Variants of a minibinder against a Bacteroidota ankyrin repeat protein

The target was an ankyrin repeat domain-containing protein from Bacteroidota.

Target sequence: MMNKKPIKIKHLWEYDVKLLMALGEAIDGNKKIFAWLLNNGYPELAAFAAAVCADAEALKWLLKNGYPHLAVLSDAIDDEDAAIAWLKKHKMKFYLIFADACSVKGEAAMKWLEENNYKVFIILAMKIQEVLRMQAFNHYDYHKMKFK

Starting minibinder sequence: VPESQKRALTKEEVDSGLSKLQELKEKIQSIDPADLKAIQKAGKRLKELKQEIWNLVDVADPSAQNKENLDQLWDKYLEVSYVWDLKILGHLKQ

Structure prediction before any mutation:
Amino acid sequence: MMNKKPIKIKHLWEYDVKLLMALGEAIDGNKKIFAWLLNNGYPELAAFAAAVCADAEALKWLLKNGYPHLAVLSDAIDDEDAAIAWLKKHKMKFYLIFADACSVKGEAAMKWLEENNYKVFIILAMKIQEVLRMQAFNHYDYHKMKFK
Amino acid sequence: VPESQKRALTKEEVDSGLSKLQELKEKIQSIDPADLKAIQKAGKRLKELKQEIWNLVDVADPSAQNKENLDQLWDKYLEVSYVWDLKILGHLKQ
Repeated sequence: MMNKKPIKIKHLWEYDVKLLMALGEAIDGNKKIFAWLLNNGYPELAAFAAAVCADAEALKWLLKNGYPHLAVLSDAIDDEDAAIAWLKKHKMKFYLIFADACSVKGEAAMKWLEENNYKVFIILAMKIQEVLRMQAFNHYDYHKMKFK
Repeated sequence: VPESQKRALTKEEVDSGLSKLQELKEKIQSIDPADLKAIQKAGKRLKELKQEIWNLVDVADPSAQNKENLDQLWDKYLEVSYVWDLKILGHLKQ
């Protein structure tokens, strides 16, 4: 028992702004920055970007590799009831607000982020809204996220 | 870019990319967020410069020296992207 270190959850707000901007670039489809995150010690951010972009293997990776909070957040962004319930049960208010800000009915949540000076999370939410909007127009476009 | 054509980036290429990114960052910072024409011009320049950086990344071999060079380029690229996104947010509030 003494020879195992506890897994420490790192919440999105604990990352440096540059890393969160790199996440935003990966969400926008920048495959080169996606690869940088993956290869430079931030595979969980790369996997979260991919999961938000409908990559089921990335979602599974997050769960398997100790990032259930990011997997649940990705599902909550997709308005999955079980994920929202999980966030409420664990009192993760920020993630509930951020997931709401990513949705089409997110004006109140966006205003909250603005009032509390979460500028980088406003930027991330806007990028995710665009991903979700594009997915609604193009059922099969998630295959294009595996560009050469 | 085929693997056989990947190469070491020269210091001149890296410094030029960093200098162009820094110059564009300063230009974007000075734009009045209400000035749509200036924003559109800067956005076009940013798109062109991003493509230039992507081309450098495409030709770079996986050596340790190129990893450091690419990390510097990506760091500045992200800095400029953040300044741009903040300018766009300011414009949308007009």

Nothing here was measured, and every structure, contact and outcome is a computed prediction.

The first variant changed the binder's third helix with Asp85Lys and Leu92Ile. Asp85 had rested against target Ile123 and formed a salt bridge with target Lys127, while Leu92 only grazed target Met126. The variant was predicted to bind far worse than the starting design, which remained the current lead. No reliable binding pose emerged. Placing one lysine opposite another plausibly caused repulsion, though the changes were not tested separately.

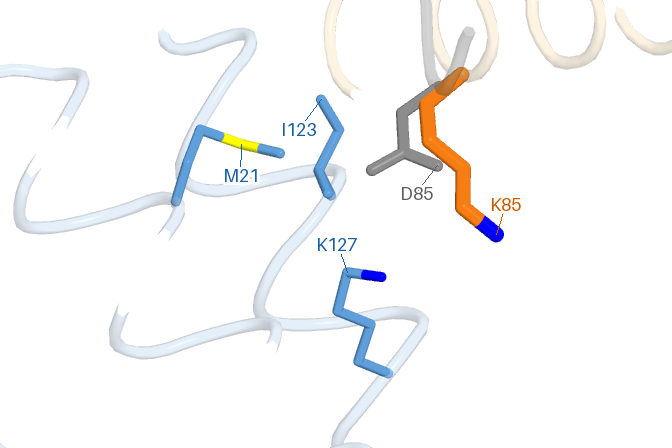
Asp85Lys overlaid on the earlier pose, with the old side chain in gray, the new one in orange, and target Met21, Ile123 and Lys127 in blue. Dashes in these pictures mark polar contacts in a single prediction; a bond that most other predictions lack is treated as absent in the text.

Val57Asp, Tyr82Glu and Asp85Leu came together. On the target, Val57 had touched Lys32, Tyr82 had covered Val17, Met21 and Ile123, and Asp85 had met Ile123 and Lys127. This variant came out far behind in the prediction and could not be placed with confidence. A carboxylate would suit the nonpolar patch under Tyr82 poorly, but the other changes may have contributed.

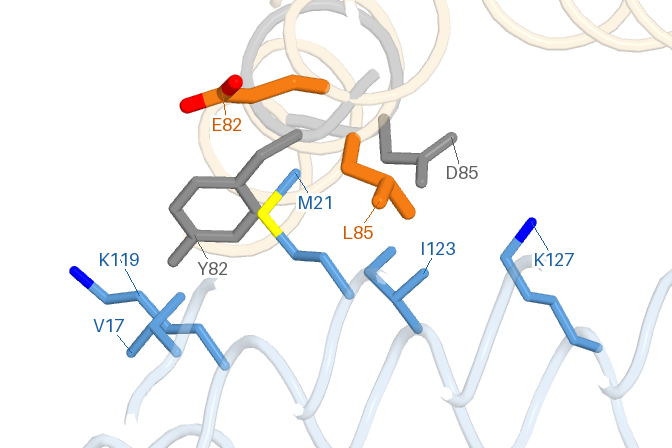
Tyr82Glu and Asp85Leu with target Val17, Met21, Lys119, Ile123 and Lys127.

Lys67Met and Asp71Ala replaced third-helix residues that had hydrogen-bonded to target Asn40 and Trp36, respectively. Predicted binding was much worse, and the binder's position became uncertain. Neither nonpolar replacement could make the same hydrogen bond, which may have loosened this end of the helix.

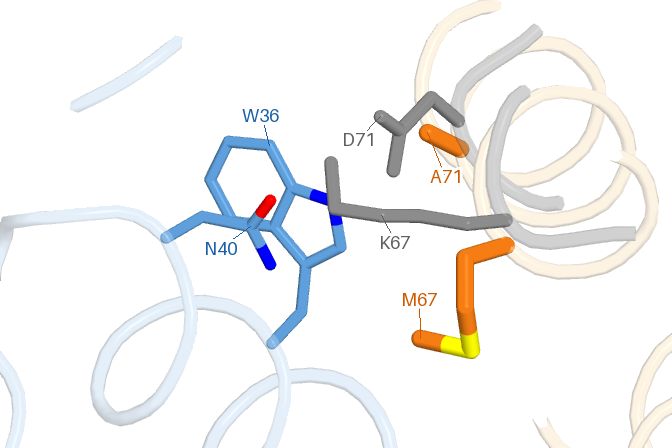
Asp71Ala and Lys67Met overlaid on the earlier pose, beside target Trp36 and Asn40.

Ile88Tyr and Gly90Glu altered positions further along that helix, neither in steady contact with the target. The pair came out far ahead in the prediction and became the current lead. Tyr88 lay against target Met126, while Glu90 found no consistent partner. Binder Trp74, Leu78 and Lys93 gained packing against target Asn30, Glu25 and Glu114, respectively, while binder Asp58, Lys67 and Tyr77 lost their polar links to target Lys32, Asn40 and Asn30. Aromatic rings sit well against methionine, so the added packing is a plausible reason, although the gain belonged to the pair.

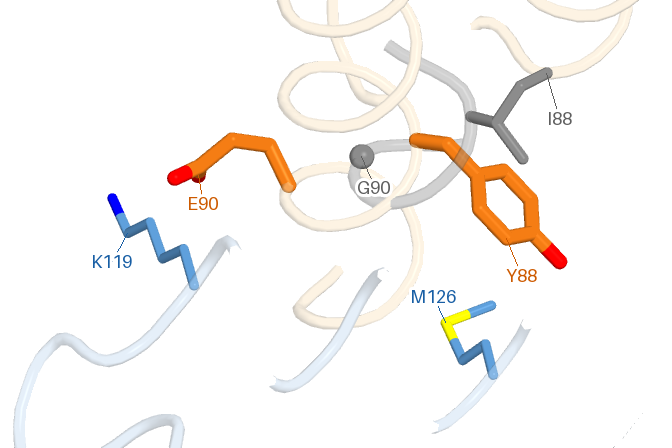
Ile88Tyr and Gly90Glu with target Lys119 and Met126.

Val57Glu changed a second-helix residue that had leaned on target Lys32. The variant was predicted to bind better, and the change was carried forward. Glu57 kept the packing and added a salt bridge to the same lysine. Glutamate was probably long enough to lie along the lysine's hydrocarbon stem while reaching its charged tip.

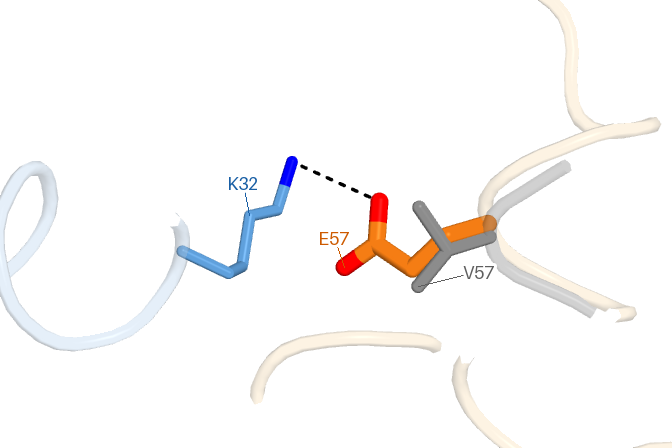
Val57Glu beside target Lys32.

Leu78Pro fell in the middle of the third helix, where the leucine had nestled among target Met21, Ala22, Glu25 and Ile33. The prediction put it far behind the current lead. Pro78 only brushed target Asn30, and the binder shifted. Its Lys50 traded a salt bridge with target Glu25 for one with Asp28, and its Trp54 and Glu57 stopped packing against target Lys32. New contacts from binder Asp75 to target Lys32 and binder Trp84 to target Met126 did not compensate. Proline likely distorted the helix as well as removing a well-fitted hydrophobic side chain.

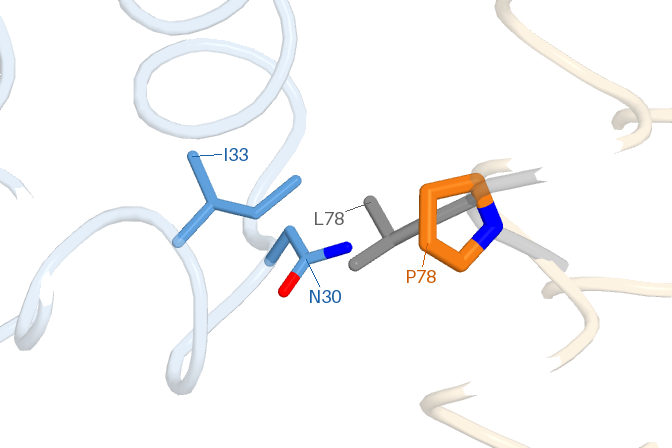
Leu78Pro near target Asn30 and Ile33, with the old binder overlaid on the new pose.

Asp75Gly was paired with Leu89Phe. Asp75 had formed a salt bridge with target Lys18, and Leu89 had touched target Ile122 and Ile123. The pair was predicted to bind far worse. Gly75 scarcely reached Lys18, and Phe89 lay against target Ile122 and Met126. Binder Tyr82, Asp85 and Leu86 gained contacts with target Val120, Lys127 and Ile123, so the contacts alone did not explain the drop. Glycine may have destabilized the helix, or the larger ring may have fitted less well.

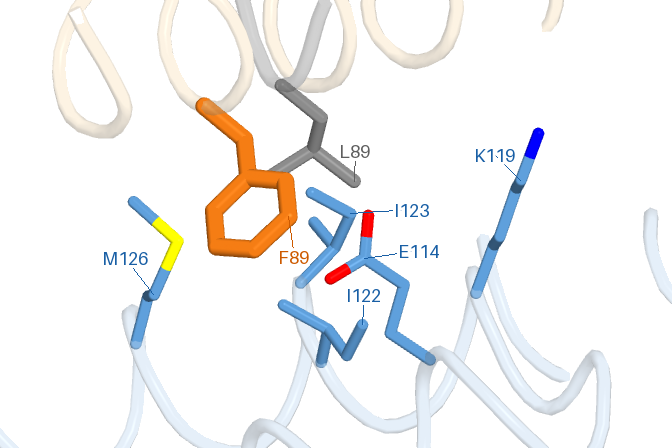
Leu89Phe among target Glu114, Lys119, Ile122, Ile123 and Met126.

Asp71Asn removed the charge from a residue that, in the current lead, only skimmed target Trp36. The prediction was essentially level, and Asp71 stayed. Asn71 made the same marginal contact, suggesting that charge mattered little here between polar side chains of similar size.

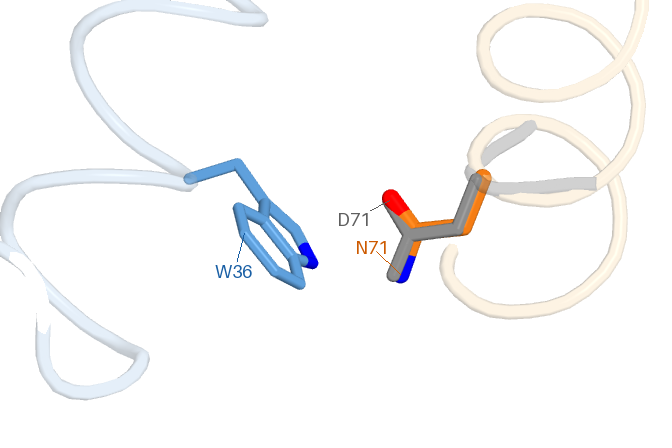
Asp71Asn beside target Trp36.

Tyr77Asn replaced a third-helix ring that had rested against target Glu25. It came out far behind in the prediction. Asn77 hardly reached Glu25, although binder Trp54 picked up a contact with target Lys31. Asparagine was probably too short to fill the space the tyrosine had occupied.

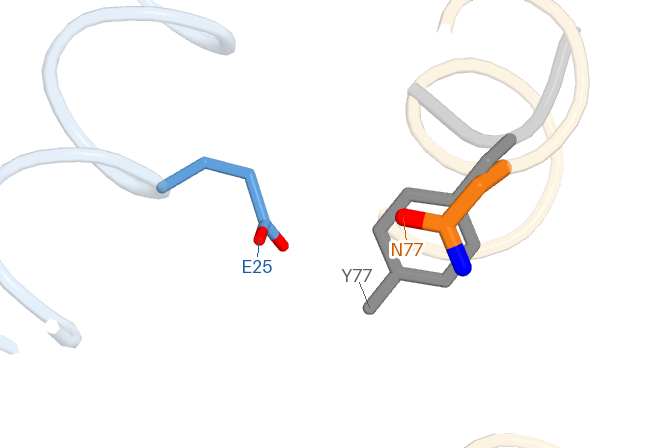
Tyr77Asn beside target Glu25.

The next variant combined Glu57Asp, Leu78Lys and Leu86Gly. On the target, Glu57 had paired with Lys32, Leu78 had sat among Met21, Ala22, Glu25 and Ile33, and Leu86 had touched Lys119. Binding was predicted to be much worse, with no dependable pose. A charge in the largely nonpolar site of Leu78, a shorter reach at position 57 and a glycine within a helix could each have contributed.

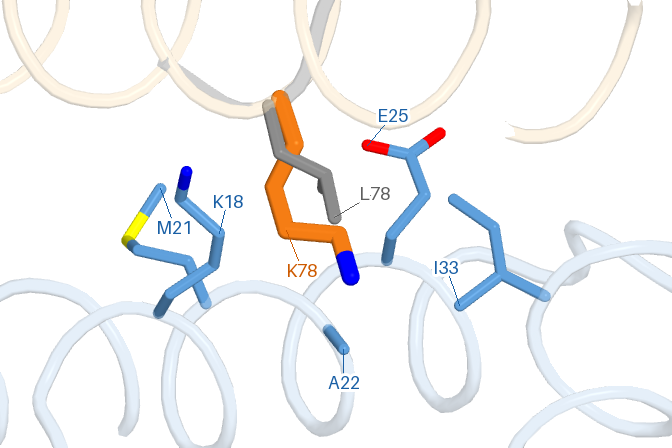
Leu78Lys overlaid on the earlier pose, among target Lys18, Met21, Ala22, Glu25 and Ile33.

Trp54Glu changed a second-helix residue whose ring had lain against target Lys32. The variant fell far behind in the prediction. Glu54 made no lasting contact with the target, despite the opposite charge nearby. The likely cost was giving up the contact with Lys32 and getting nothing in return.

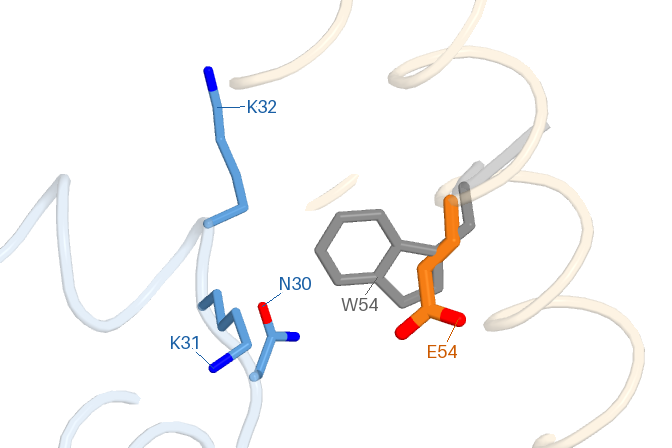
Trp54Glu with target Asn30, Lys31 and Lys32.

Asp85His replaced an aspartate that, in the current lead, rested against target Ile123. This variant was predicted to bind better and took over as the current lead. His85 touched the same isoleucine, so the contacts offered no clear explanation. A mostly neutral ring may have suited that nonpolar neighbor better than a carboxylate did.

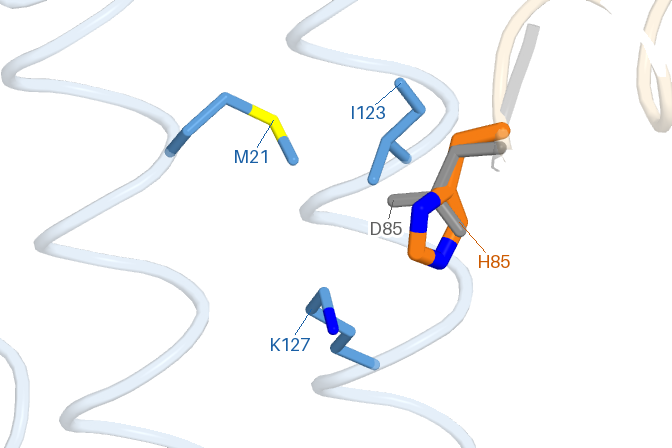
Asp85His with target Met21, Ile123 and Lys127.

Glu57Ile, Trp74Glu and Tyr77Lys were made together. On the target, Glu57 had paired with Lys32, Trp74 had covered Lys32 and Ile33, and Tyr77 had both packed against and hydrogen-bonded to Glu25. The prediction placed the combination far behind. Ile57 lost steady contact, Glu74 merely grazed target Ile33, and Lys77 brushed target Asn30 and Ile33. Binder Leu78 also came away from target Lys18. Losing the broad aromatic surfaces along with the salt bridge probably left this region poorly supported.

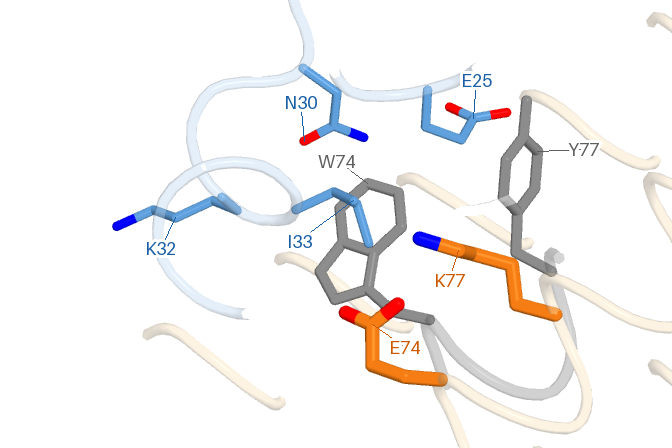
Trp74Glu and Tyr77Lys with target Glu25, Asn30, Lys32 and Ile33.

Another variant carried Trp54Ser, Glu57Gln and Asp75Ala. Trp54 and Glu57 had both lain against target Lys32, the glutamate also forming a salt bridge, while Asp75 had packed and paired with target Lys18. It came out ahead in the prediction, and all three changes were kept. Ser54 touched Lys32 and hydrogen-bonded to it, while Gln57 and Ala75 stayed against their lysines without salt bridges. Binder Asp58 regained its salt bridge to Lys32, and binder Lys67 and Asp71 again hydrogen-bonded to target Asn40 and Trp36, though binder Leu78 left target Glu25. The smaller side chains may have let the helices settle so that these polar contacts could form.

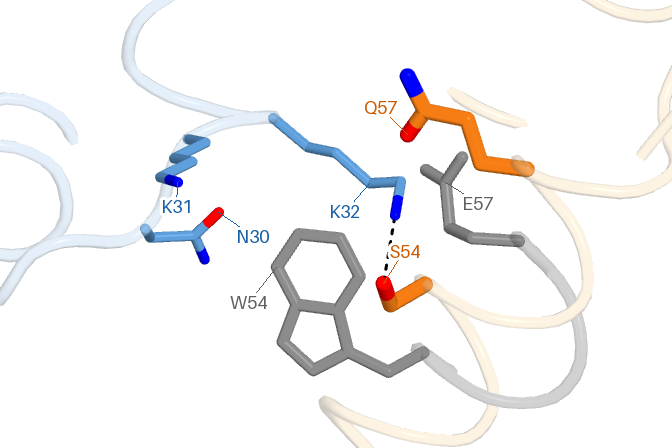
Trp54Ser and Glu57Gln with target Asn30, Lys31 and Lys32.

Ala75Asp put aspartate back where the alanine had touched target Lys18. It was predicted to bind far worse, so Ala75 stayed. Asp75 packed against Lys18 and restored the salt bridge, but the pose shifted and binder Lys67 lost its hydrogen bond to target Asn40. In this background, the charge pair apparently came at the expense of the wider fit.

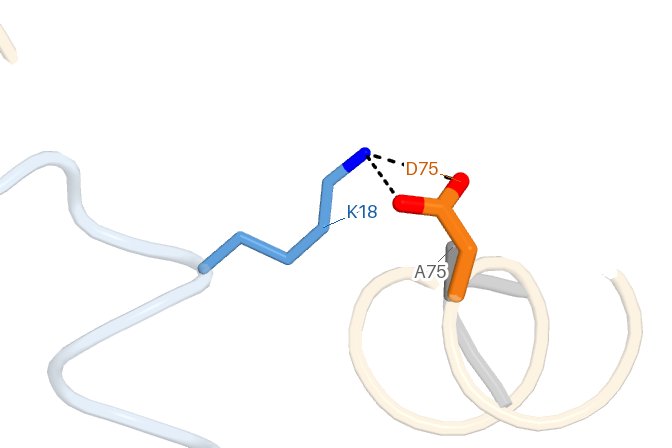
Ala75Asp beside target Lys18.

Lys67Met was combined with Tyr82Asp. Lys67 had hydrogen-bonded to target Asn40, and Tyr82 had spanned target Val17, Met21, Val120 and Ile123. The variant came out far behind in the prediction, and no trustworthy pose was found. A short acid facing a hydrophobic patch was a likely cause, but its effect could not be separated from that of losing Lys67.

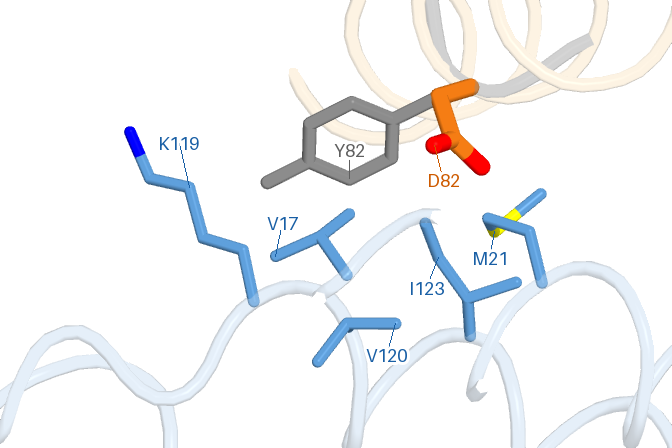
Tyr82Asp overlaid on the earlier pose, among target Val17, Met21, Lys119, Val120 and Ile123.

The best design overall carried Trp54Ser, Val57Gln, Asp75Ala, Asp85His, Ile88Tyr and Gly90Glu. It was predicted to bind far better than the starting design, and its interface was modelled with confidence.

Final sequence: VPESQKRALTKEEVDSGLSKLQELKEKIQSIDPADLKAIQKAGKRLKELKQEISNLQDVADPSAQNKENLDQLWAKYLEVSYVWHLKYLEHLKQ

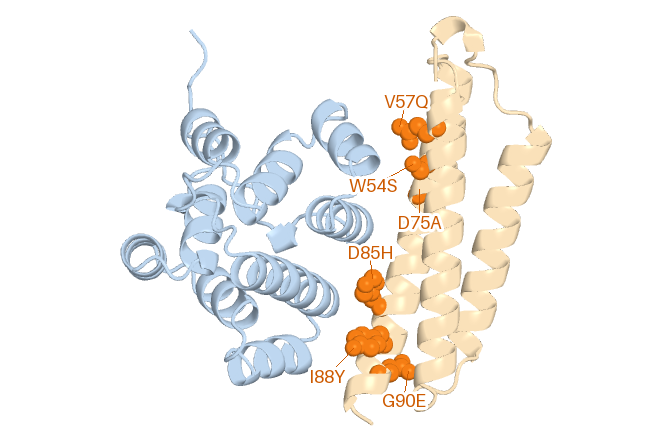
The whole final complex, with the target in pale blue, the binder in pale orange and the side chains that differ from the start as orange spheres.

Against this target, the predictions favored a third helix with a broad hydrophobic and aromatic face. Binder Trp74 covered target Lys32 and Ile33, binder Tyr77 reached target Glu25, and binder Leu78 sat among target Lys18, Met21, Ala22 and Ile33. Further along, binder Tyr82, His85, Tyr88 and Leu89 covered the target's nonpolar stretch of Val17, Met21, Val120, Ile122, Ile123 and Met126, with His85 also hydrogen-bonding to target Lys127. Single changes supported a small alanine at 75, a large aromatic at 77, leucine at 78 and histidine over aspartate at 85. Evidence for the rest of this face came from combined changes.

Around that face, the predictions favored polar partners: binder Ser54, Gln57 and Asp58 around target Lys32, and binder Lys50, Lys67, Asp71 and Lys93 opposite target Glu25, Asn40, Trp36 and Glu114, respectively. They disfavored variants that put proline or glycine on the helix's contact face, swapped its rings or central leucine for charged side chains, or left position 54 without a target contact. A salt bridge appeared to help predicted binding only when the surrounding fit was preserved.